# Antibody variants against an N-terminal domain-containing protein

The target was an N-terminal domain-containing protein from Lachnospiraceae: MTNEQIIFNNRIDLMEKGILKGTGHTITVENEDGEKIQLEEPEQIHTYAGWKGLNRQVKRGEKSIATFMIWKHTTKKPKDKDEEPQESMFQTKAFWFTEAQTEAIAQ

The starting antibody Fv, numbered sequentially along each chain, was: VH: QVQLVQSGAEVKKPGASVKVSCKASGYTFTNSSINWMRQAPGQGLEWMGWINVFMSRSKYADKFQGRVTFTLDTSISTAYMELSRLRSDDTAVYYCARLLFGINGVIDYWGQGTLVTVSS VL: DVVMTQSPLSLPVTLGQPASISCRSSQSLRLGGLPPSLHWYLQKPGQSPQLLIYKGSNRFSGVPDRFSGSGSGTDFTLKISRVEAEDVGVYYCMQDLYTPFTFGQGTKLEIK

Every verdict on binding here came from assessing a predicted structure, so structures and outcomes alike were computed rather than measured.

## The light chain and the target helix

Round one changed light-chain Leu97 to Tyr, in CDR-L3, and the modelled interaction got much weaker. The leucine had only grazed Asp13 and Glu16 on a target helix, yet with tyrosine the antibody could no longer be placed reliably. A lightly engaged position need not have room to spare, and the ring may simply have been too large.

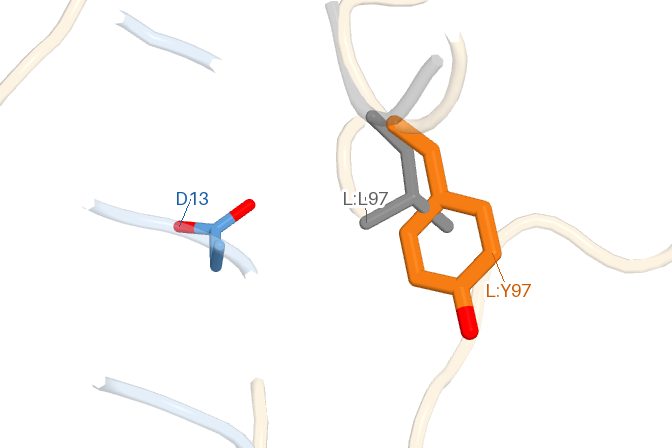
Light-chain Leu97 to Tyr beside target Asp13, with the old side chain in gray, the new one in orange and the target in blue. Each close-up shows one of several predicted models, with close polar atoms joined by dashes; the discussion ignores those that don't recur across predictions.

Round two paired light-chain Asp96 to Gln with light-chain Thr99 to His, for a large predicted loss. Consider what these CDR-L3 residues had been doing. Asp96 had held the target's Lys17 through a salt bridge, a backbone hydrogen bond and packing, while Thr99 had hydrogen-bonded to the target's Glu16. The variant gave no dependable pose. Removing the charge opposite a lysine was a plausible cause, but the edits were never separated.

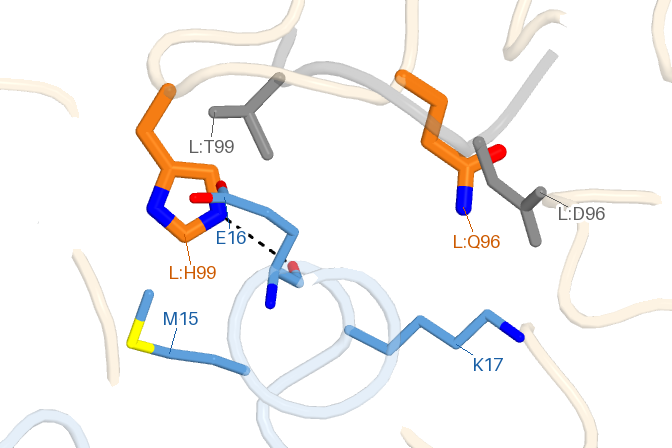
Light-chain Asp96 to Gln and Thr99 to His, with target Met15, Glu16 and Lys17.

In round three, light-chain Ser37 to Tyr came out behind in the prediction. This small CDR-L1 residue had sat just within reach of the target's Asp13 and Lys17. With tyrosine the docking became uncertain, perhaps because a hydroxyl carried on a bulky ring could not fit where serine's had.

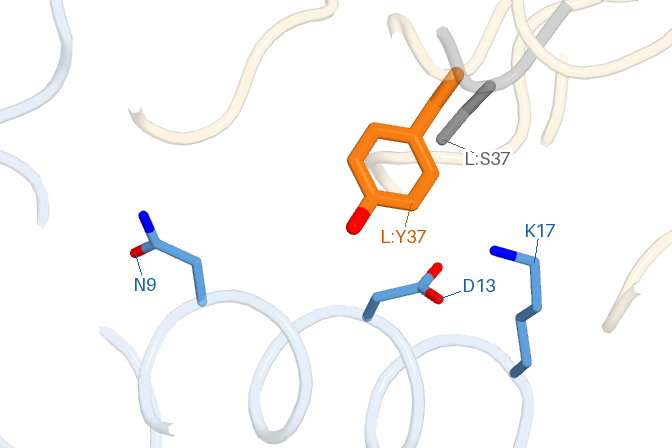
Light-chain Ser37 to Tyr near target Asn9, Asp13 and Lys17.

Round four combined light-chain Leu31 to Glu with light-chain Phe101 to Arg, and the result was expected to be a much weaker binder. Leu31, in CDR-L1, had rested on the target's Asn9, and Phe101, in CDR-L3, on its Lys17. No trustworthy arrangement emerged once both were charged. Arginine beside a lysine could have been repelled, although either edit might have done the damage.

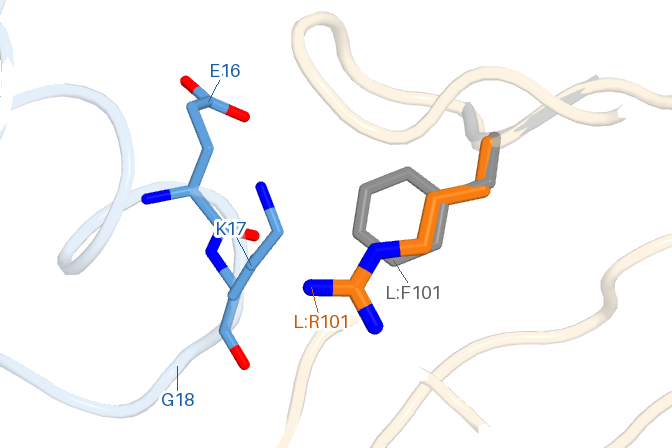
Light-chain Phe101 to Arg, laid onto the earlier design's pose, with target Glu16, Lys17 and Gly18.

## The heavy chain and the loop after the helix

Round five took heavy-chain Leu99 to Glu, in CDR-H3, and fell far behind in the prediction. The leucine had lain against the target's Lys17 and Ile19, and its replacement left the complex without a settled pose. You might expect an acid to suit a nearby lysine. But a salt bridge needs the right geometry, and burying a charge beside isoleucine probably cost more than it returned. The starting design was still the baseline.

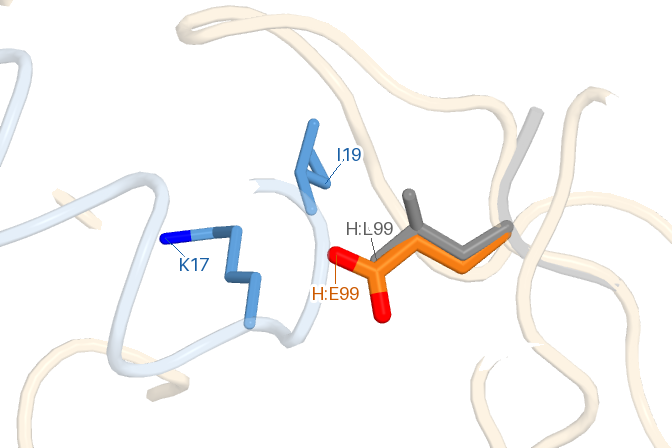
Heavy-chain Leu99 to Glu, laid onto the earlier design's pose, with target Lys17 and Ile19.

Round six took heavy-chain Met55 to Tyr, in CDR-H2, and the modelled interaction got much stronger. Methionine had leaned on the target's Lys21. Tyrosine kept that contact and also reached the target's Glu43, packing against it and forming a hydrogen bond. A ring tipped with a donor seemed well suited to a lysine's hydrocarbon stem with an acid nearby. Meanwhile, heavy-chain Phe54 settled onto target Ala100, and heavy-chain Leu99 drew away from target Lys17. This variant became the baseline.

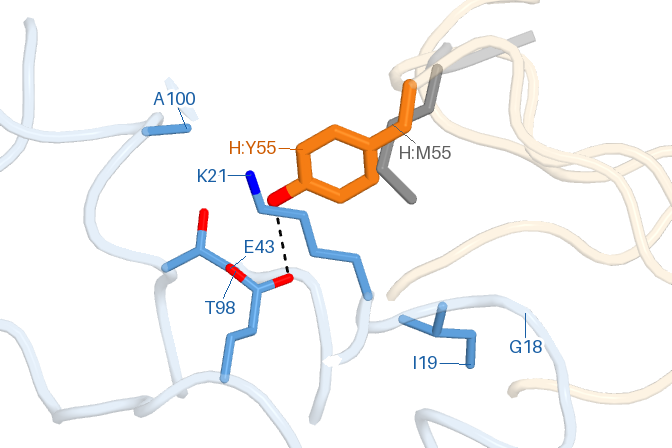
Heavy-chain Met55 to Tyr among target residues including Lys21, Glu43 and Ala100.

Round seven brought heavy-chain Phe54 to Val together with heavy-chain Phe101 to Tyr, for a predicted loss. In CDR-H2, the shorter valine gave up the target's Ala100 and found no steady partner. In CDR-H3, tyrosine still covered the target's Ile19 and Ile65, as phenylalanine had, and heavy-chain Leu99 returned to target Lys17. This round alone could not distinguish the cost of lost packing from that of an added hydroxyl.

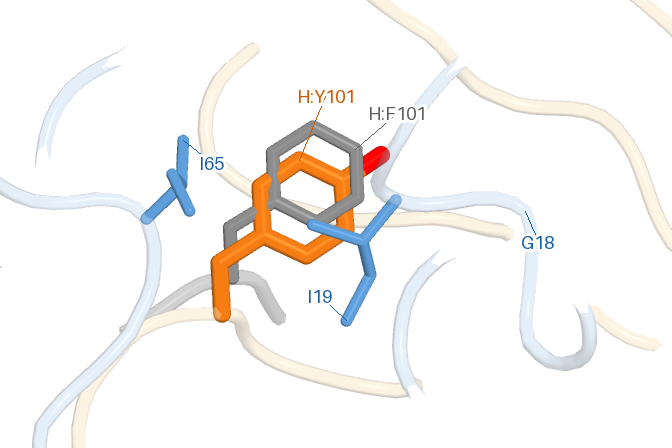
Heavy-chain Phe101 to Tyr with target Gly18, Ile19 and Ile65.

## Both chains around target Lys17 and Ile19

With light-chain Ser37 to Trp, round eight came out far behind in the prediction. Where serine had brushed the target's Asp13 and Lys17, tryptophan left no convincing placement. Recall that tyrosine had also hurt here, though less. The larger ring did more harm, which suggested a tight space beside the helix.

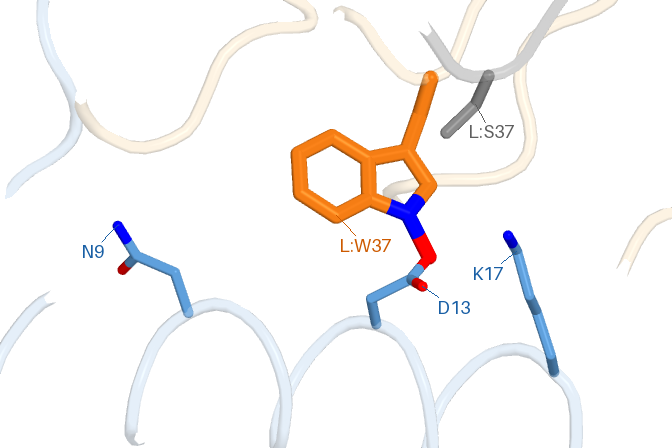
Light-chain Ser37 to Trp near target Asn9, Asp13 and Lys17.

Round nine changed heavy-chain Phe101 to Ile, and the modelled interaction weakened sharply. Isoleucine still touched the target's Ile19 and Ile65, so the local contacts did not explain the result. Further off, heavy-chain Phe54 lost target Ala100, while heavy-chain Leu99 gained target Lys17 and light-chain Phe101 gained target Glu16. The flat shape of the ring may have mattered as much as its hydrophobicity.

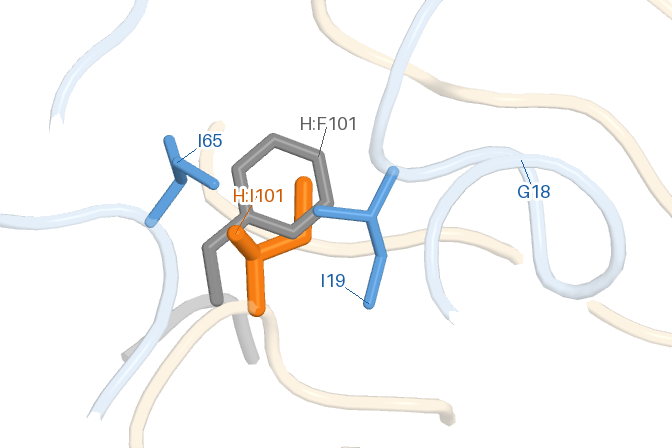
Heavy-chain Phe101 to Ile with target Gly18, Ile19 and Ile65.

Heavy-chain Ser33 to Met, in round ten, left the prediction about level. This CDR-H1 serine had scarcely met the target's Lys17 and Gly18, whereas methionine lay against Gly18 and Ile19. However, heavy-chain Trp50 lost its hydrogen bond to the backbone of target Glu16. New packing and a lost bond may have cancelled out, and the edit was not kept.

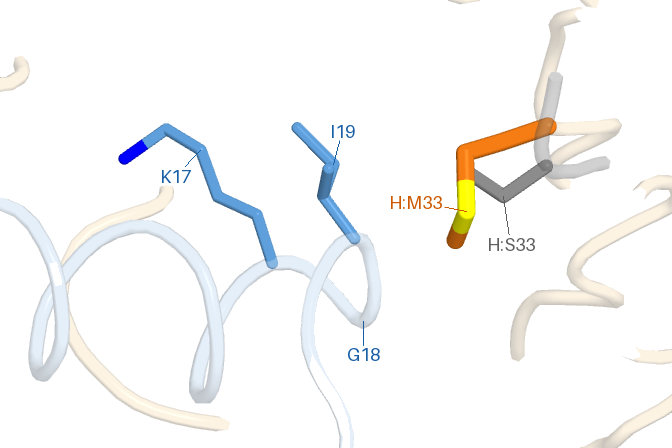
Heavy-chain Ser33 to Met beside target Lys17, Gly18 and Ile19.

Round eleven tried light-chain Phe101 to Leu and produced a large predicted loss. The ring had pressed on the target's Lys17, but leucine made no lasting contact, and the pose shifted. Light-chain Tyr98 picked up target Ile37, while hydrogen bonds disappeared between heavy-chain Trp50 and target Glu16, heavy-chain Tyr55 and target Glu43, and light-chain Gly32 and target Asn9. Notice how far the changes spread: this ring apparently helped to seat both chains.

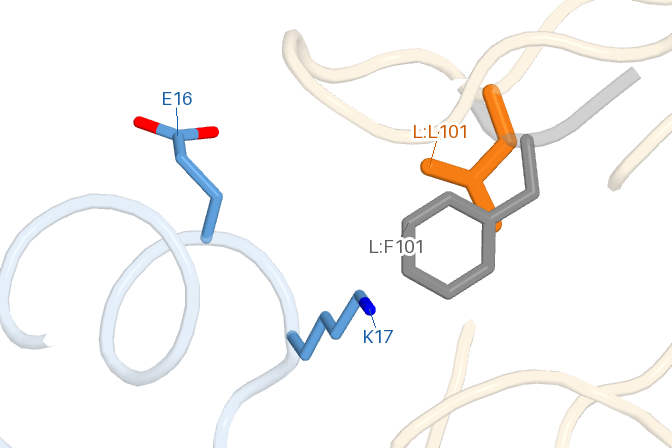
Light-chain Phe101 to Leu with target Glu16 and Lys17.

Round twelve joined heavy-chain Phe101 to His with light-chain Phe101 to Val, and this design was expected to bind far more weakly. The smaller, more polar histidine kept the target's Ile19 but lost Ile65, and valine lost its hold on the target's Lys17. Target Glu16 also lost its hydrogen bond from heavy-chain Trp50 and its packing with light-chain Thr99. Both edits removed hydrophobic surface, and their shares of the loss remained unknown.

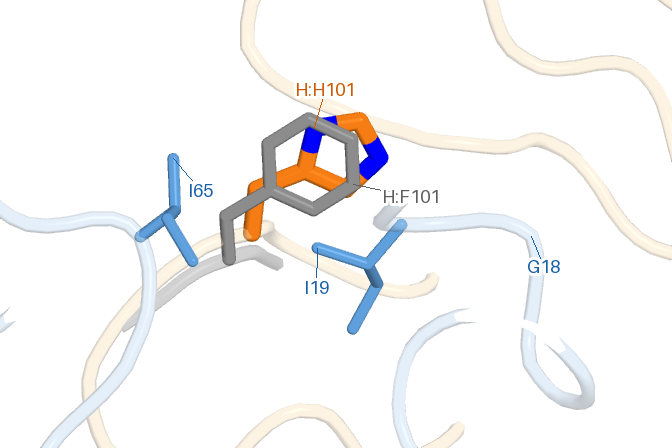
Heavy-chain Phe101 to His with target Gly18, Ile19 and Ile65.

## The target's N-terminus, helix and strands

In round thirteen, light-chain Gly33 to Trp made the modelled interaction much weaker. The CDR-L1 glycine had skimmed the target's Met1, Ile6 and Asn10, and tryptophan packed against Met1 and Ile6. Light-chain Leu31 and Phe101 also gained contact with target Ile12 and Glu16, respectively. Yet light-chain Gly32 lost its backbone hydrogen bond to target Asn9. The loop may have needed glycine's flexibility more than it needed extra packing.

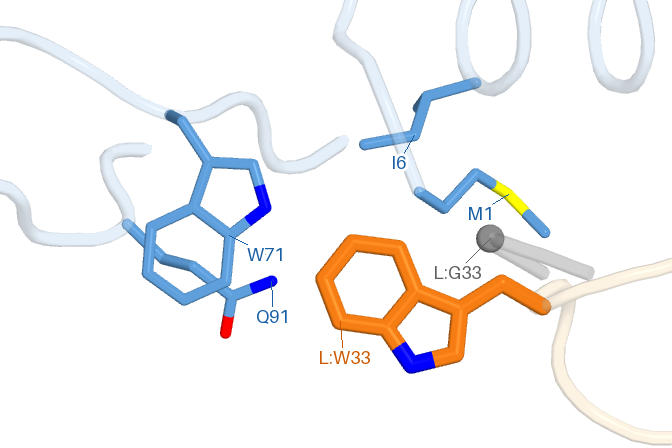
Light-chain Gly33 to Trp with target Met1, Ile6, Trp71 and Gln91.

Round fourteen made the edit heavy-chain Phe101 to Tyr on its own, and the predicted loss was large. Tyrosine held the target's Ile19 but let go of Ile65, and heavy-chain Leu99 again met target Lys17. A hydroxyl probably suited this greasy patch poorly. The edit was therefore enough to account for the setback in round seven, though why that pair fared less badly was unclear.

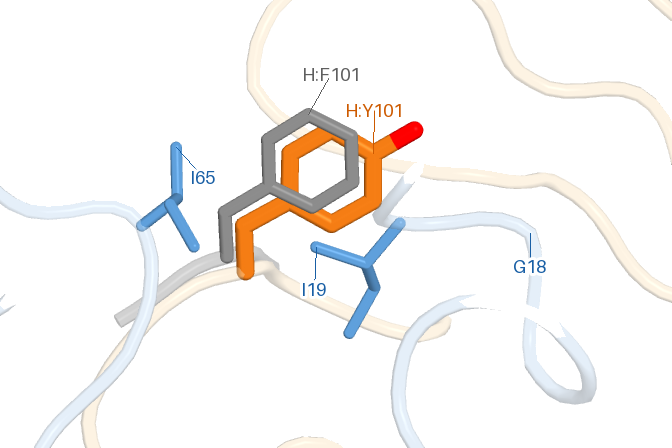
Heavy-chain Phe101 to Tyr beside target Gly18, Ile19 and Ile65.

Round fifteen, light-chain Leu97 to Ile, made little difference to the prediction. Leucine had been on the fringe of the target's Asp13, Glu16 and Lys17, and isoleucine stayed in faint contact with Glu16 and Lys17. Light-chain Leu31 gained packing on target Asp13, and light-chain Ser37 a hydrogen bond to target Lys17, without evident benefit. Unlike tyrosine, a side chain of leucine's size seemed to fit. The baseline stayed as it was.

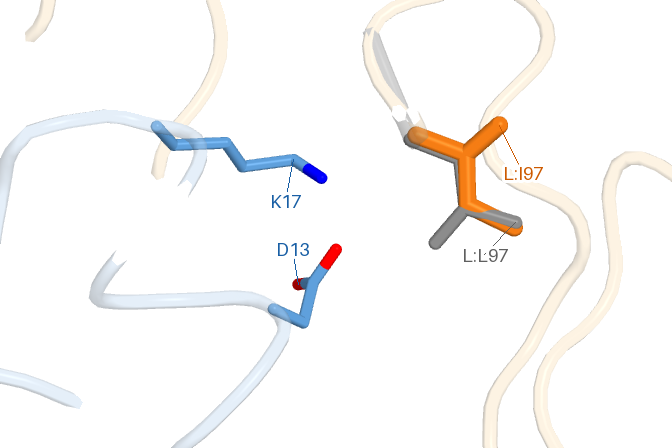
Light-chain Leu97 to Ile near target Asp13 and Lys17.

Heavy-chain Gly102 to Ser, in round sixteen, came out far behind in the prediction. The CDR-H3 glycine had hydrogen-bonded, backbone to backbone, with Ile65 on a target strand. Serine kept that bond, packed against Ile65 and bonded to the backbone of target Ser64, while heavy-chain Leu99 regained target Lys17. Those contacts offered no explanation for the loss. One possibility was that a side chain here strained the loop.

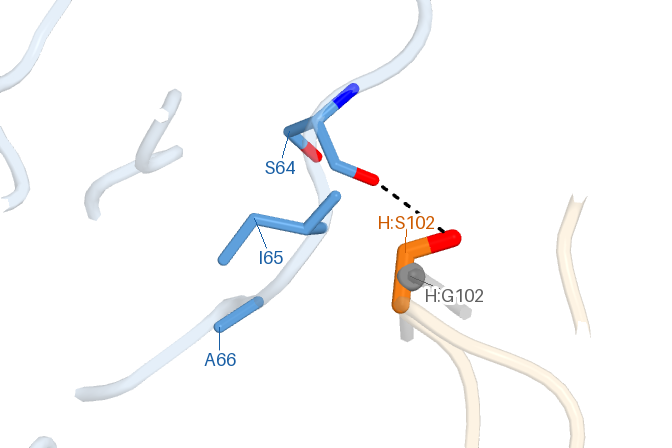
Heavy-chain Gly102 to Ser with target Ser64, Ile65 and Ala66.

Round seventeen combined heavy-chain Ile103 to Glu with light-chain Tyr98 to Lys, and the result was expected to be a stronger binder. In CDR-H3, isoleucine had hardly reached the target's Thr67, whereas glutamate formed a salt bridge with Lys93 on a target strand. In CDR-L3, lysine only grazed target Glu16, as tyrosine had. Elsewhere in the light chain, Leu31 gained target Ile12 and Ser37 bonded to target Lys17, while Gly32 lost its bond to target Asn9 and Leu34 left target Asp13. The salt bridge was the most visible explanation, but neither edit was tested alone. Both entered the baseline.

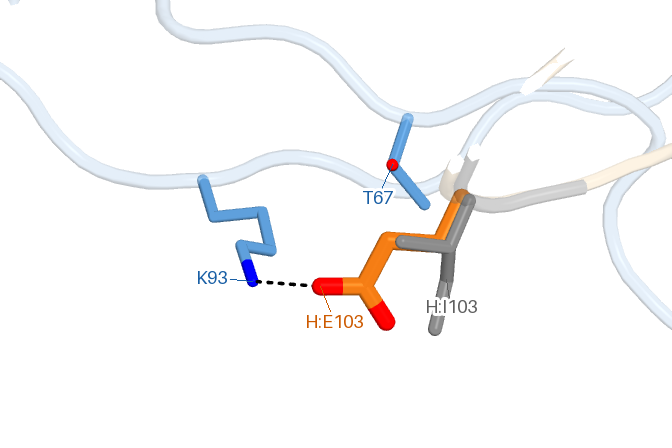
Heavy-chain Ile103 to Glu with target Thr67 and Lys93.

Round eighteen changed light-chain Leu31 to Val, and the modelled interaction was essentially unchanged. The shorter side chain kept the target's Asn9 but no longer reached Ile12. In possible compensation, the backbones of light-chain Gly32 and Gly33 bonded to target Asn9 and Asn10, respectively, and heavy-chain Trp50 rested on target Glu16. The edit was not carried forward.

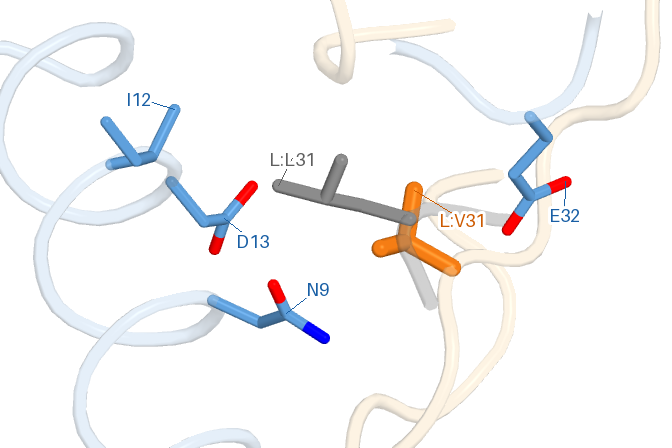
Light-chain Leu31 to Val with target Asn9, Ile12, Asp13 and Glu32.

## The whole interface

The best design overall was the baseline from round seventeen, carrying heavy-chain Met55 to Tyr, heavy-chain Ile103 to Glu and light-chain Tyr98 to Lys. It came out far ahead of the start in the prediction, with a confidently modelled interface.

Its sequence was: VH: QVQLVQSGAEVKKPGASVKVSCKASGYTFTNSSINWMRQAPGQGLEWMGWINVFYSRSKYADKFQGRVTFTLDTSISTAYMELSRLRSDDTAVYYCARLLFGENGVIDYWGQGTLVTVSS VL: DVVMTQSPLSLPVTLGQPASISCRSSQSLRLGGLPPSLHWYLQKPGQSPQLLIYKGSNRFSGVPDRFSGSGSGTDFTLKISRVEAEDVGVYYCMQDLKTPFTFGQGTKLEIK

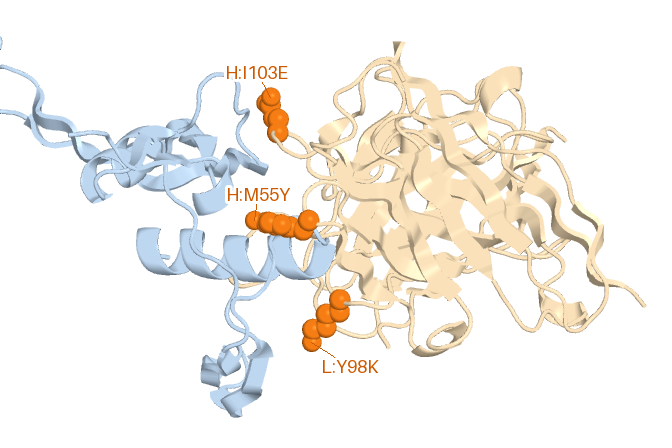
The whole final complex, with the target in pale blue, the binder in pale orange and the side chains that differ from the start as orange spheres.

So what did this target want from a binder? At the end of its helix, the predictions favored surrounding Glu16 and Lys17 with a phenylalanine at light-chain 101 and with the acid and hydroxyl of light-chain Asp96 and Thr99, which were tested only together. Heavy-chain Trp50 and Asn52, never varied, bonded to the target backbone there and in the adjoining loop. Across the target's Ile19 and Ile65, the preference was for nonpolar side chains: leucine at heavy-chain 99 and specifically phenylalanine at heavy-chain 101.

Further out, the predictions favored matching the target's charged residues. Tyrosine at heavy-chain 55, against target Lys21 and Glu43, was the clearest case. Glutamate at heavy-chain 103, opposite target Lys93, was favored in company with light-chain Lys98.

The predictions argued against large rings at light-chain 37 and 97, a charge at heavy-chain 99, replacing either chain's Phe101, and adding side chains at light-chain Gly33 or heavy-chain Gly102. Extra contacts alone did not ensure a predicted gain. The favored designs kept the central rings and glycines and added polar partners around them.